# Recognition of the CWC23 J domain by a helical minibinder

A surface that mixes aromatic and aliphatic side chains with charged ones poses a double problem: a partner must cover the oily parts without burying polar groups unpaired. The J domain of the pre-mRNA-splicing factor CWC23 from Kluyveromyces lactis presents such a surface to an 84-residue minibinder.

Target sequence: DLYRILHIHVNDNEHLNSVTPTLINKQFRKLSLTLHPDKSNESDLNITRDRWDNLQSAYRILSEHKKEYDIWY

Starting binder: SAEEARTRRLAAEYKVLMGQFRQAQANLQAAGEALDANPERAEELQKVVPEKIATLLRIGNQRSDIIARVSRRSSRLFLRLISQ

Backbone model:
């Protein structure tokens, strides 16, 4: 669930249409800052990569392909 | 060894990206703070935040690519080198 990755709570399909690019950008900005400041020296490289890749994928899909993704939601 | 030399090169590249990533984070924070503090300038500032996000995404991708290229047997050496 890509909305969950961005900490966006979606109650129903009507709420999907209210999720704006501004909200998506804000959540990515917030999460990218909390995810990485202490993680640059993380002891498990795979966890570091997976968390970043998941956040990055959620941002890119919801920013560029939201209509397609919401069909499957 | 050849594998050790490769791992040292990857660690050196990763350390450069660590600094670049921290700077990209700071730039994004500044852009976001400017937008949040000046909602009346939203049309002007609205392009800046996505530009800073794109830069951060590019650098983060480069970091992930380096991690994927570190062999499992070299992970301890890599972690030690990037922690210096």
């Amino acid at each position: 669930d890509l909305y969950r990755i961005l900490h966006i709570h979606v109650n129903d399909n009507e709420h999907l249409n209210s999720v704006t690019p501004t909200l998506i950008n804000k959540q990515f900005r917030k999460l990218s800052l909390t995810l990485h400041p202490d993680k640059s020296n993380e002891s498990d490289l795979n966890i570091t990569r997976d968390r970043w890749d998941n956040l990055q994928s959620a941002y890119r899909i919801l920013s560029e392909h939201k209509k397609e993704y919401d069909i499957w939601y | 060894s050849a594998e050790e030399a490769r791992t040292r090169r990857l660690a050196a590249e990763y350390k450069v990206l660590m600094g670049q990533f921290r700077q990209a984070q700071a730039n994004l924070q500044a852009a976001g703070e400017a937008l949040d503090a000046n909602p009346e300038r939203a049309e002007e500032l609205q392009k800046v935040v996505p530009e800073k996000i794109a830069t951060l995404l590019r650098i983060g991708n480069q970091r992930s690519d380096i991690i994927a290229r570190v062999s499992r047997r070299s992970s301890r050496l890599f972690l030690r080198l990037i922690s210096q």

All structures and binding outcomes here are computed, not measured. Each round makes swaps in the incumbent, the best design so far. Residues belong to the binder unless identified as the target's.

Round 1. F21L/I67L is predicted to strengthen binding and becomes the incumbent. Leu21 gives up phenylalanine's packing against target Trp52 and only grazes target Pro37, while Leu67 keeps target Leu45 but leaves target Arg49. The contacts, mostly diminished, do not explain the gain.

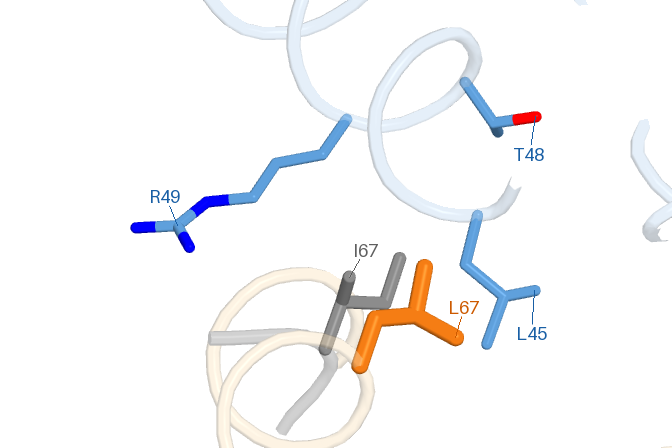
I67L beside target Leu45, Thr48 and Arg49, with the old side chain gray, the new one orange and target residues blue. The close-ups each come from a single predicted structure, whose polar contacts are dashed; the discussion ignores those that don't recur across predictions.

Round 2. Introducing L21F/P50E greatly increases predicted affinity, and both swaps are kept. The restored Phe21 lies against target Trp52 again, and Glu50 hydrogen-bonds to target Asn25, which proline only brushed. Aromatic packing and the new hydrogen-bond acceptor may both contribute.

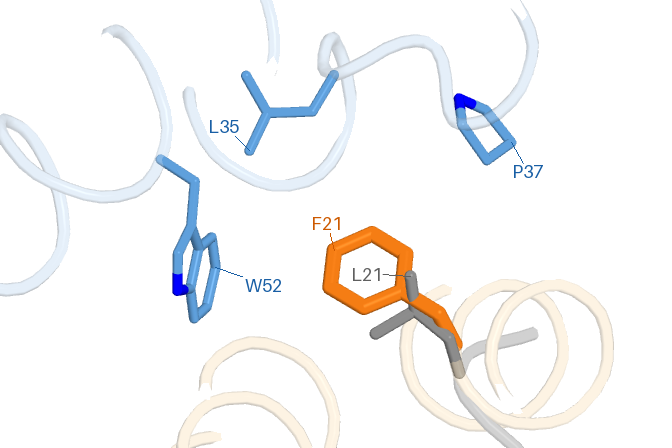
L21F with target Leu35, Pro37 and Trp52.

Round 3. The Q25S/D36Q variant's modelled grip is far looser, and no reliable pose emerges. In the incumbent, Gln25 hydrogen-bonds to the backbone of target Ser32 and Leu35, and Asp36 pairs with target Arg29. Serine probably lacks the reach, and glutamine lacks the charge.

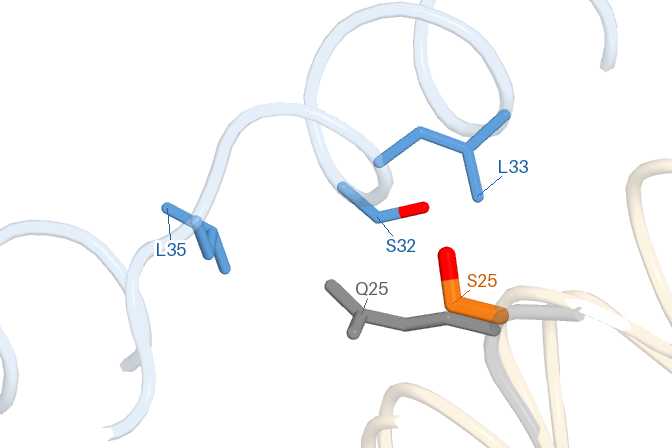
Q25S laid onto the incumbent's pose, with target Ser32, Leu33 and Leu35.

Round 4. Q25N/L57F is expected to bind more weakly than the incumbent. The shorter Asn25 holds target Ser32 but releases target Leu33 and Leu35. Phe57 retains leucine's neighbours and adds target Arg60, yet Glu50 and Ile53 leave target Asn25, perhaps displaced by the ring's bulk.

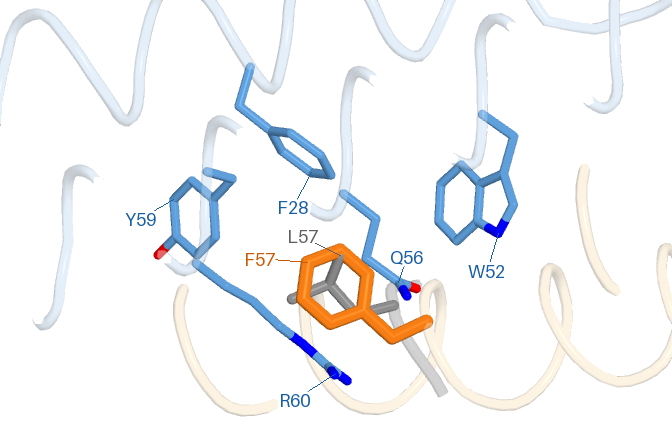
L57F with target Phe28, Trp52, Gln56, Tyr59 and Arg60.

Round 5. For L57P/L79M, the computed result is a large loss, with no dependable pose. Leu57 normally nestles among target Phe28, Trp52, Gln56 and Tyr59, and proline could both vacate that space and distort helix 2. The effect of replacing Leu79, beside target Leu45, cannot be separated.

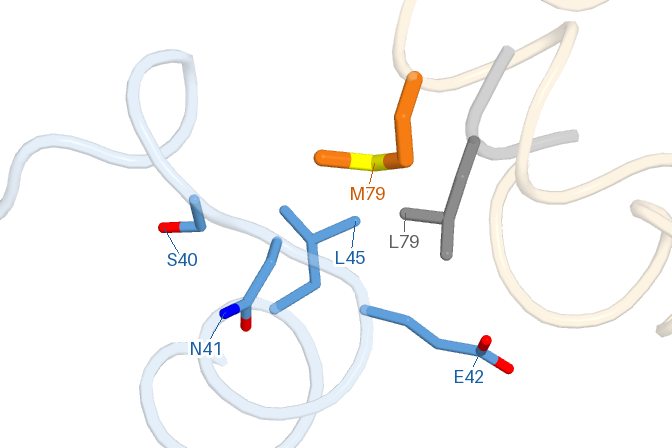
L79M with target Ser40, Asn41, Glu42 and Leu45.

Round 6. E50A/S75E is predicted to weaken binding. Alanine cannot keep the hydrogen bond to target Asn25. Glu75 merely skims target Leu45, and it puts an acid where serine lay near target Glu42, which may invite repulsion.

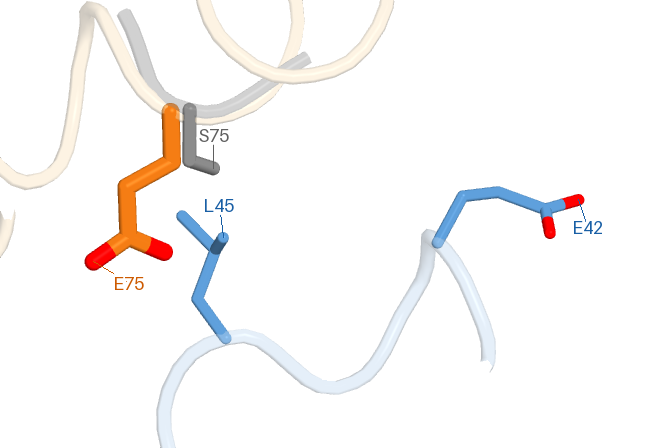
S75E with target Glu42 and Leu45.

Round 7. Introducing R22Q/E50Y sharply decreases predicted affinity. Gln22 forfeits arginine's salt bridge to target Asp38 and its packing against target Pro37. Tyr50 trades the bond to target Asn25 for a glancing touch on target Tyr59, apparently poor compensation.

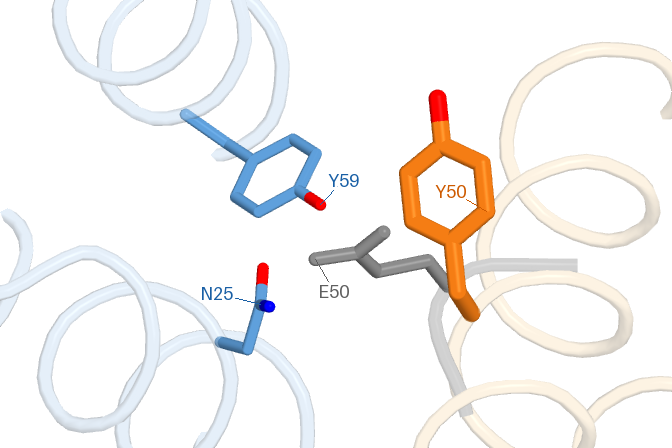
E50Y with target Asn25 and Tyr59.

Round 8. The I53T/L79T variant's modelled grip is about as tight as before, and the incumbent stays. Thr53 still meets target Phe28 and Tyr59, and Thr79 moves to target Ser43. Glu50's hydrogen bond and Asp36's salt bridge both lapse, so neither seems indispensable; new packing by Arg22 and Leu67 may compensate.

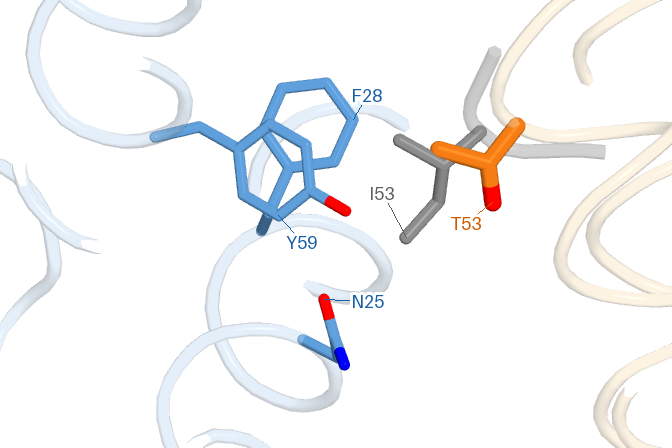
I53T with target Asn25, Phe28 and Tyr59.

Round 9. L56I/L79H is expected to bind far more weakly. Ile56 still touches target Trp52, but His79 keeps only target Glu42, and both it and Phe78 lose target Leu45. Uncovering that leucine is a plausible cost.

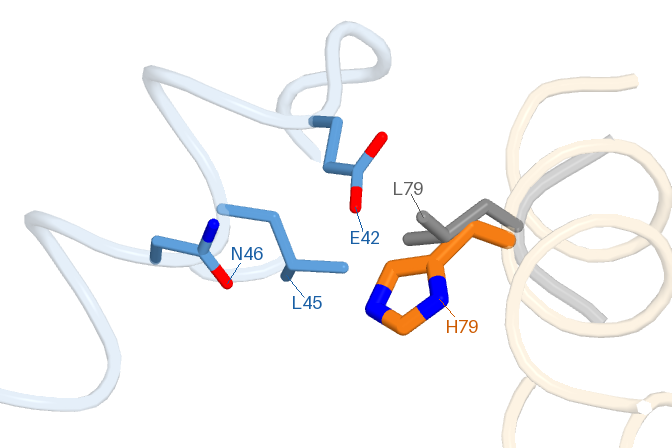
L79H with target Glu42, Leu45 and Asn46, the old binder laid onto the new pose.

Round 10. For R22I/L57F, the computed result is a large loss. Ile22 abandons target Pro37 and has no charge to offer target Asp38. Phe57 gains no partner over leucine, and Glu50 and Ile53 again part from target Asn25.

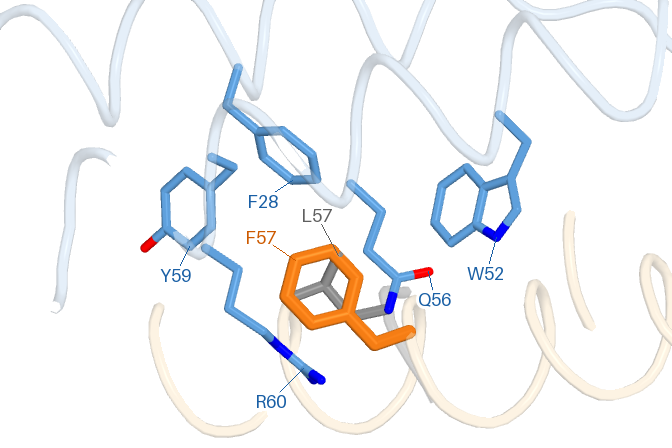
L57F with target Phe28, Trp52, Gln56, Tyr59 and Arg60.

Round 11. Q25M/I82L is predicted to leave binding about unchanged and is not kept. Met25 loses glutamine's hydrogen bonds but rests against target Leu33 and His36, suggesting that a long nonpolar chain can substitute. Leu82 sheds only a marginal contact with target Leu45.

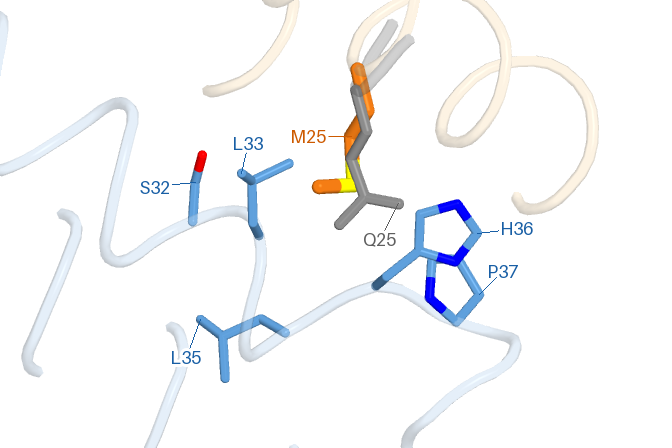
Q25M with target Ser32, Leu33, Leu35, His36 and Pro37.

Round 12. Introducing Q25N/E50P greatly decreases predicted affinity. Both positions lose their hydrogen bonds and find no lasting contact. The binder shifts, taking Arg22 off target Pro37 and Leu67 off target Leu45, so those bonds may help set its alignment.

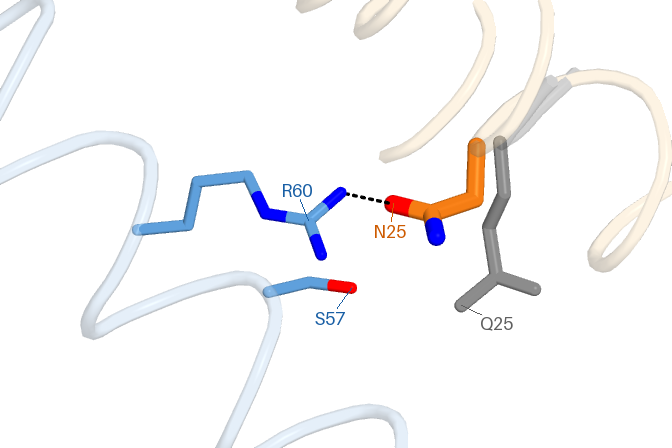
Q25N with target Ser57 and Arg60, the old binder laid onto the new pose.

Round 13. The D36P/I53F variant's modelled grip is far looser, and its placement is uncertain. Proline removes the charge facing target Arg29 and may disturb helix 1. Phenylalanine may crowd the space that Ile53 fills between target Asn25, Phe28 and Tyr59.

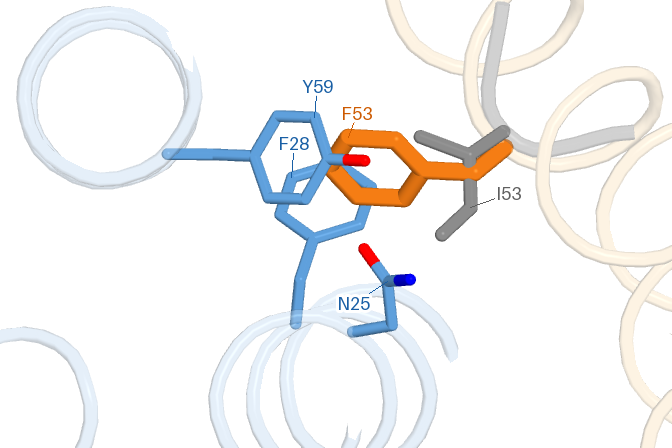
I53F laid onto the incumbent's pose, with target Asn25, Phe28 and Tyr59.

Round 14. Q46D/I53D is expected to bind far more weakly, again without a trustworthy pose. Gln46 scarcely reaches target Asn25, so suspicion falls on Asp53, whose carboxylate would be costly to desolvate against target Phe28 and Tyr59.

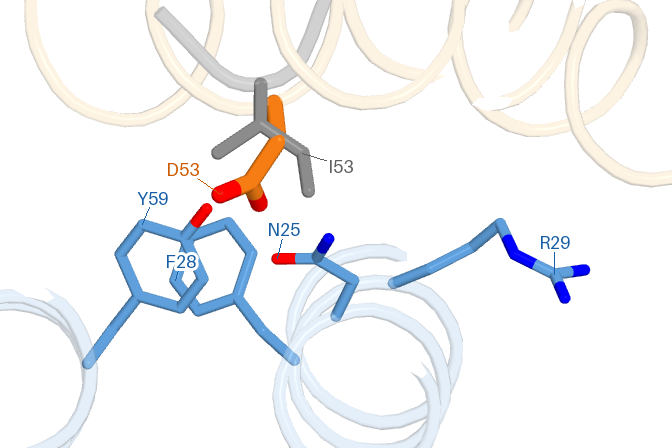
I53D laid onto the incumbent's pose, with target Asn25, Phe28, Arg29 and Tyr59.

Round 15. For G19P/A68G, the computed result is a gain, giving a new incumbent. Position 19 makes no steady contact before or after. Gly68 now brushes target Arg49, Ser64's backbone hydrogen-bonds to that arginine, and Phe21 adds target Pro37. Removing a methyl group may allow a closer approach, although neither swap is tested alone.

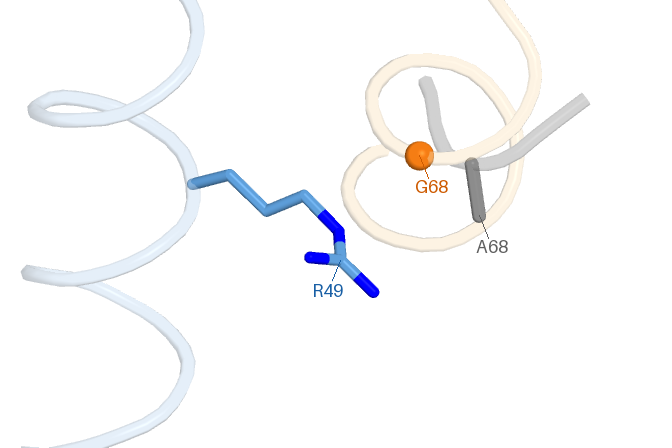
A68G with target Arg49.

Round 16. E33D/L57F is predicted to weaken binding greatly. The shorter Asp33 loses a faint contact with target Arg29. Phe57 reaches target Arg60, but Ser64's bond to target Arg49 disappears, as do the Glu50 and Ile53 contacts with target Asn25. That last loss accompanies every Phe57 variant, suggesting that the ring is too large.

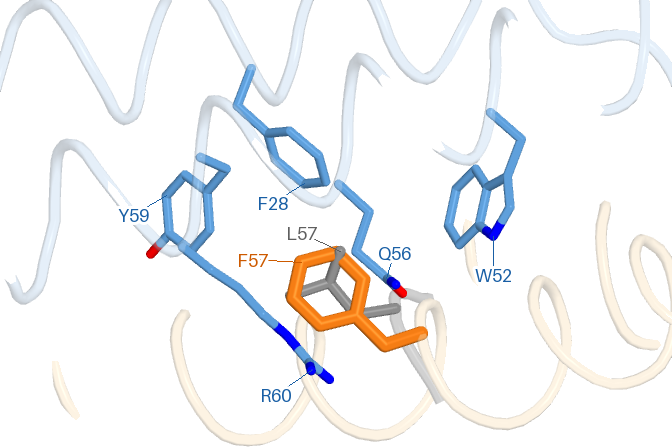
L57F with target Phe28, Trp52, Gln56, Tyr59 and Arg60.

Round 17. Introducing D36E/E50A sharply decreases predicted affinity and leaves the pose unresolved. Alanine removes the acceptor for target Asn25. Glu36 preserves the charge, but its extra length may suit target Arg29 less well.

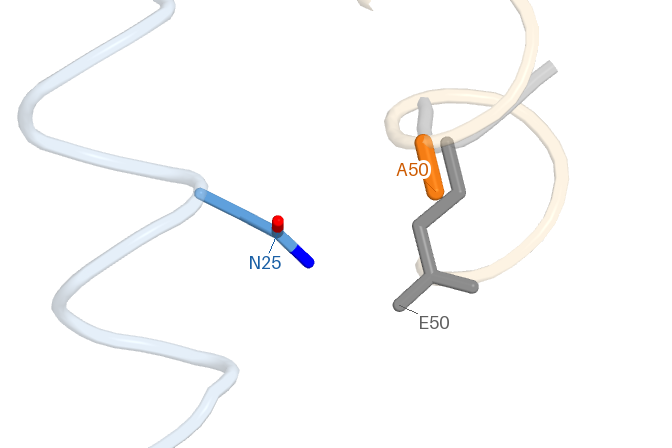
E50A laid onto the incumbent's pose, with target Asn25.

Round 18. The Q29I/S64Q variant's modelled grip is far looser. Ile29 keeps glutamine's contact with target Leu33. Gln64 exchanges hydrogen bonds with target Arg49 and Asp53 for packing against target Arg49 and Trp52, and Leu56 loses that tryptophan. The longer side chain may wedge the helices apart.

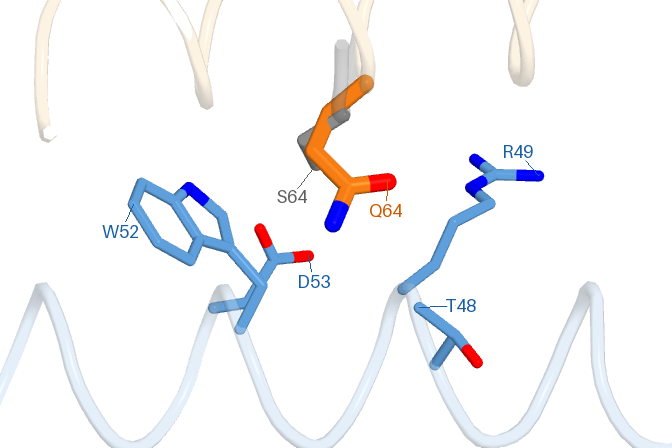
S64Q with target Thr48, Arg49, Trp52 and Asp53.

Round 19. For F21M/L79H, the computed result is near parity, and the incumbent stands. Met21 covers target Pro37 and Trp52 as phenylalanine does. His79 leaves target Ser40 and Asn41 but retains target Leu45 and hydrogen-bonds to the backbone of target Glu42, so histidine alone seems unlikely to explain round 9.

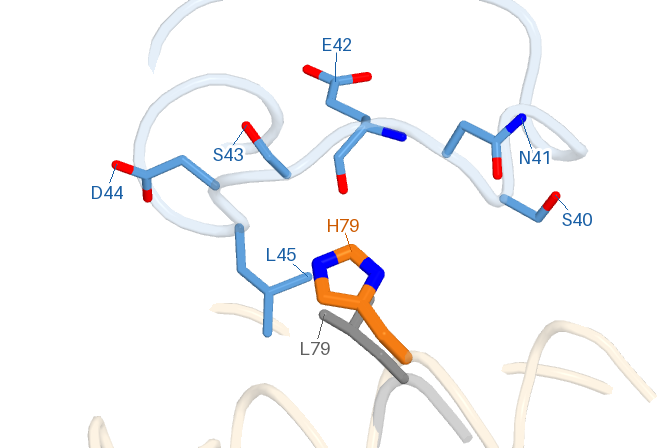
L79H with target Ser40 through Leu45.

The best design is that of round 15. It carries G19P/P50E/I67L/A68G relative to the start and is predicted, with a confidently modelled interface, to bind far better.

Final binder: SAEEARTRRLAAEYKVLMPQFRQAQANLQAAGEALDANPERAEELQKVVEEKIATLLRIGNQRSDILGRVSRRSSRLFLRLISQ

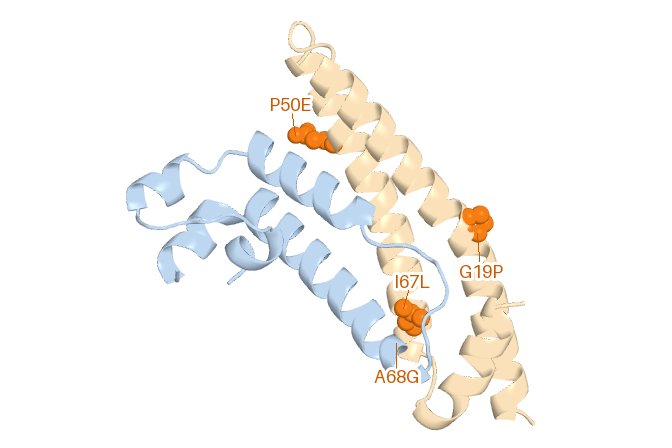
The final complex, with the target pale blue, the binder pale orange and side chains that differ from the start as orange spheres.

The predictions favor a closely fitted nonpolar cover for target Phe28, Trp52 and Tyr59, supplied by Ile53, Leu56, Leu57 and Phe21. In paired swaps, threonine is tolerated at 53 and methionine at 21. Phe78 and Leu79 cover target Leu45, while the small Ser64 and Gly68 appear to suit the approach to target Arg49.

Around this core, they favor arginine at 22 beside target Pro37 and Asp38, a long glutamine or methionine at 25 against target Leu33, aspartate at 36 opposite target Arg29, and glutamate at 50 for target Asn25. With the caution that every swap comes paired with another, they disfavor aromatic bulk at 53 or 57, charge at 53, proline at 36 or 57, a shorter side chain at 25 and a longer one at 64.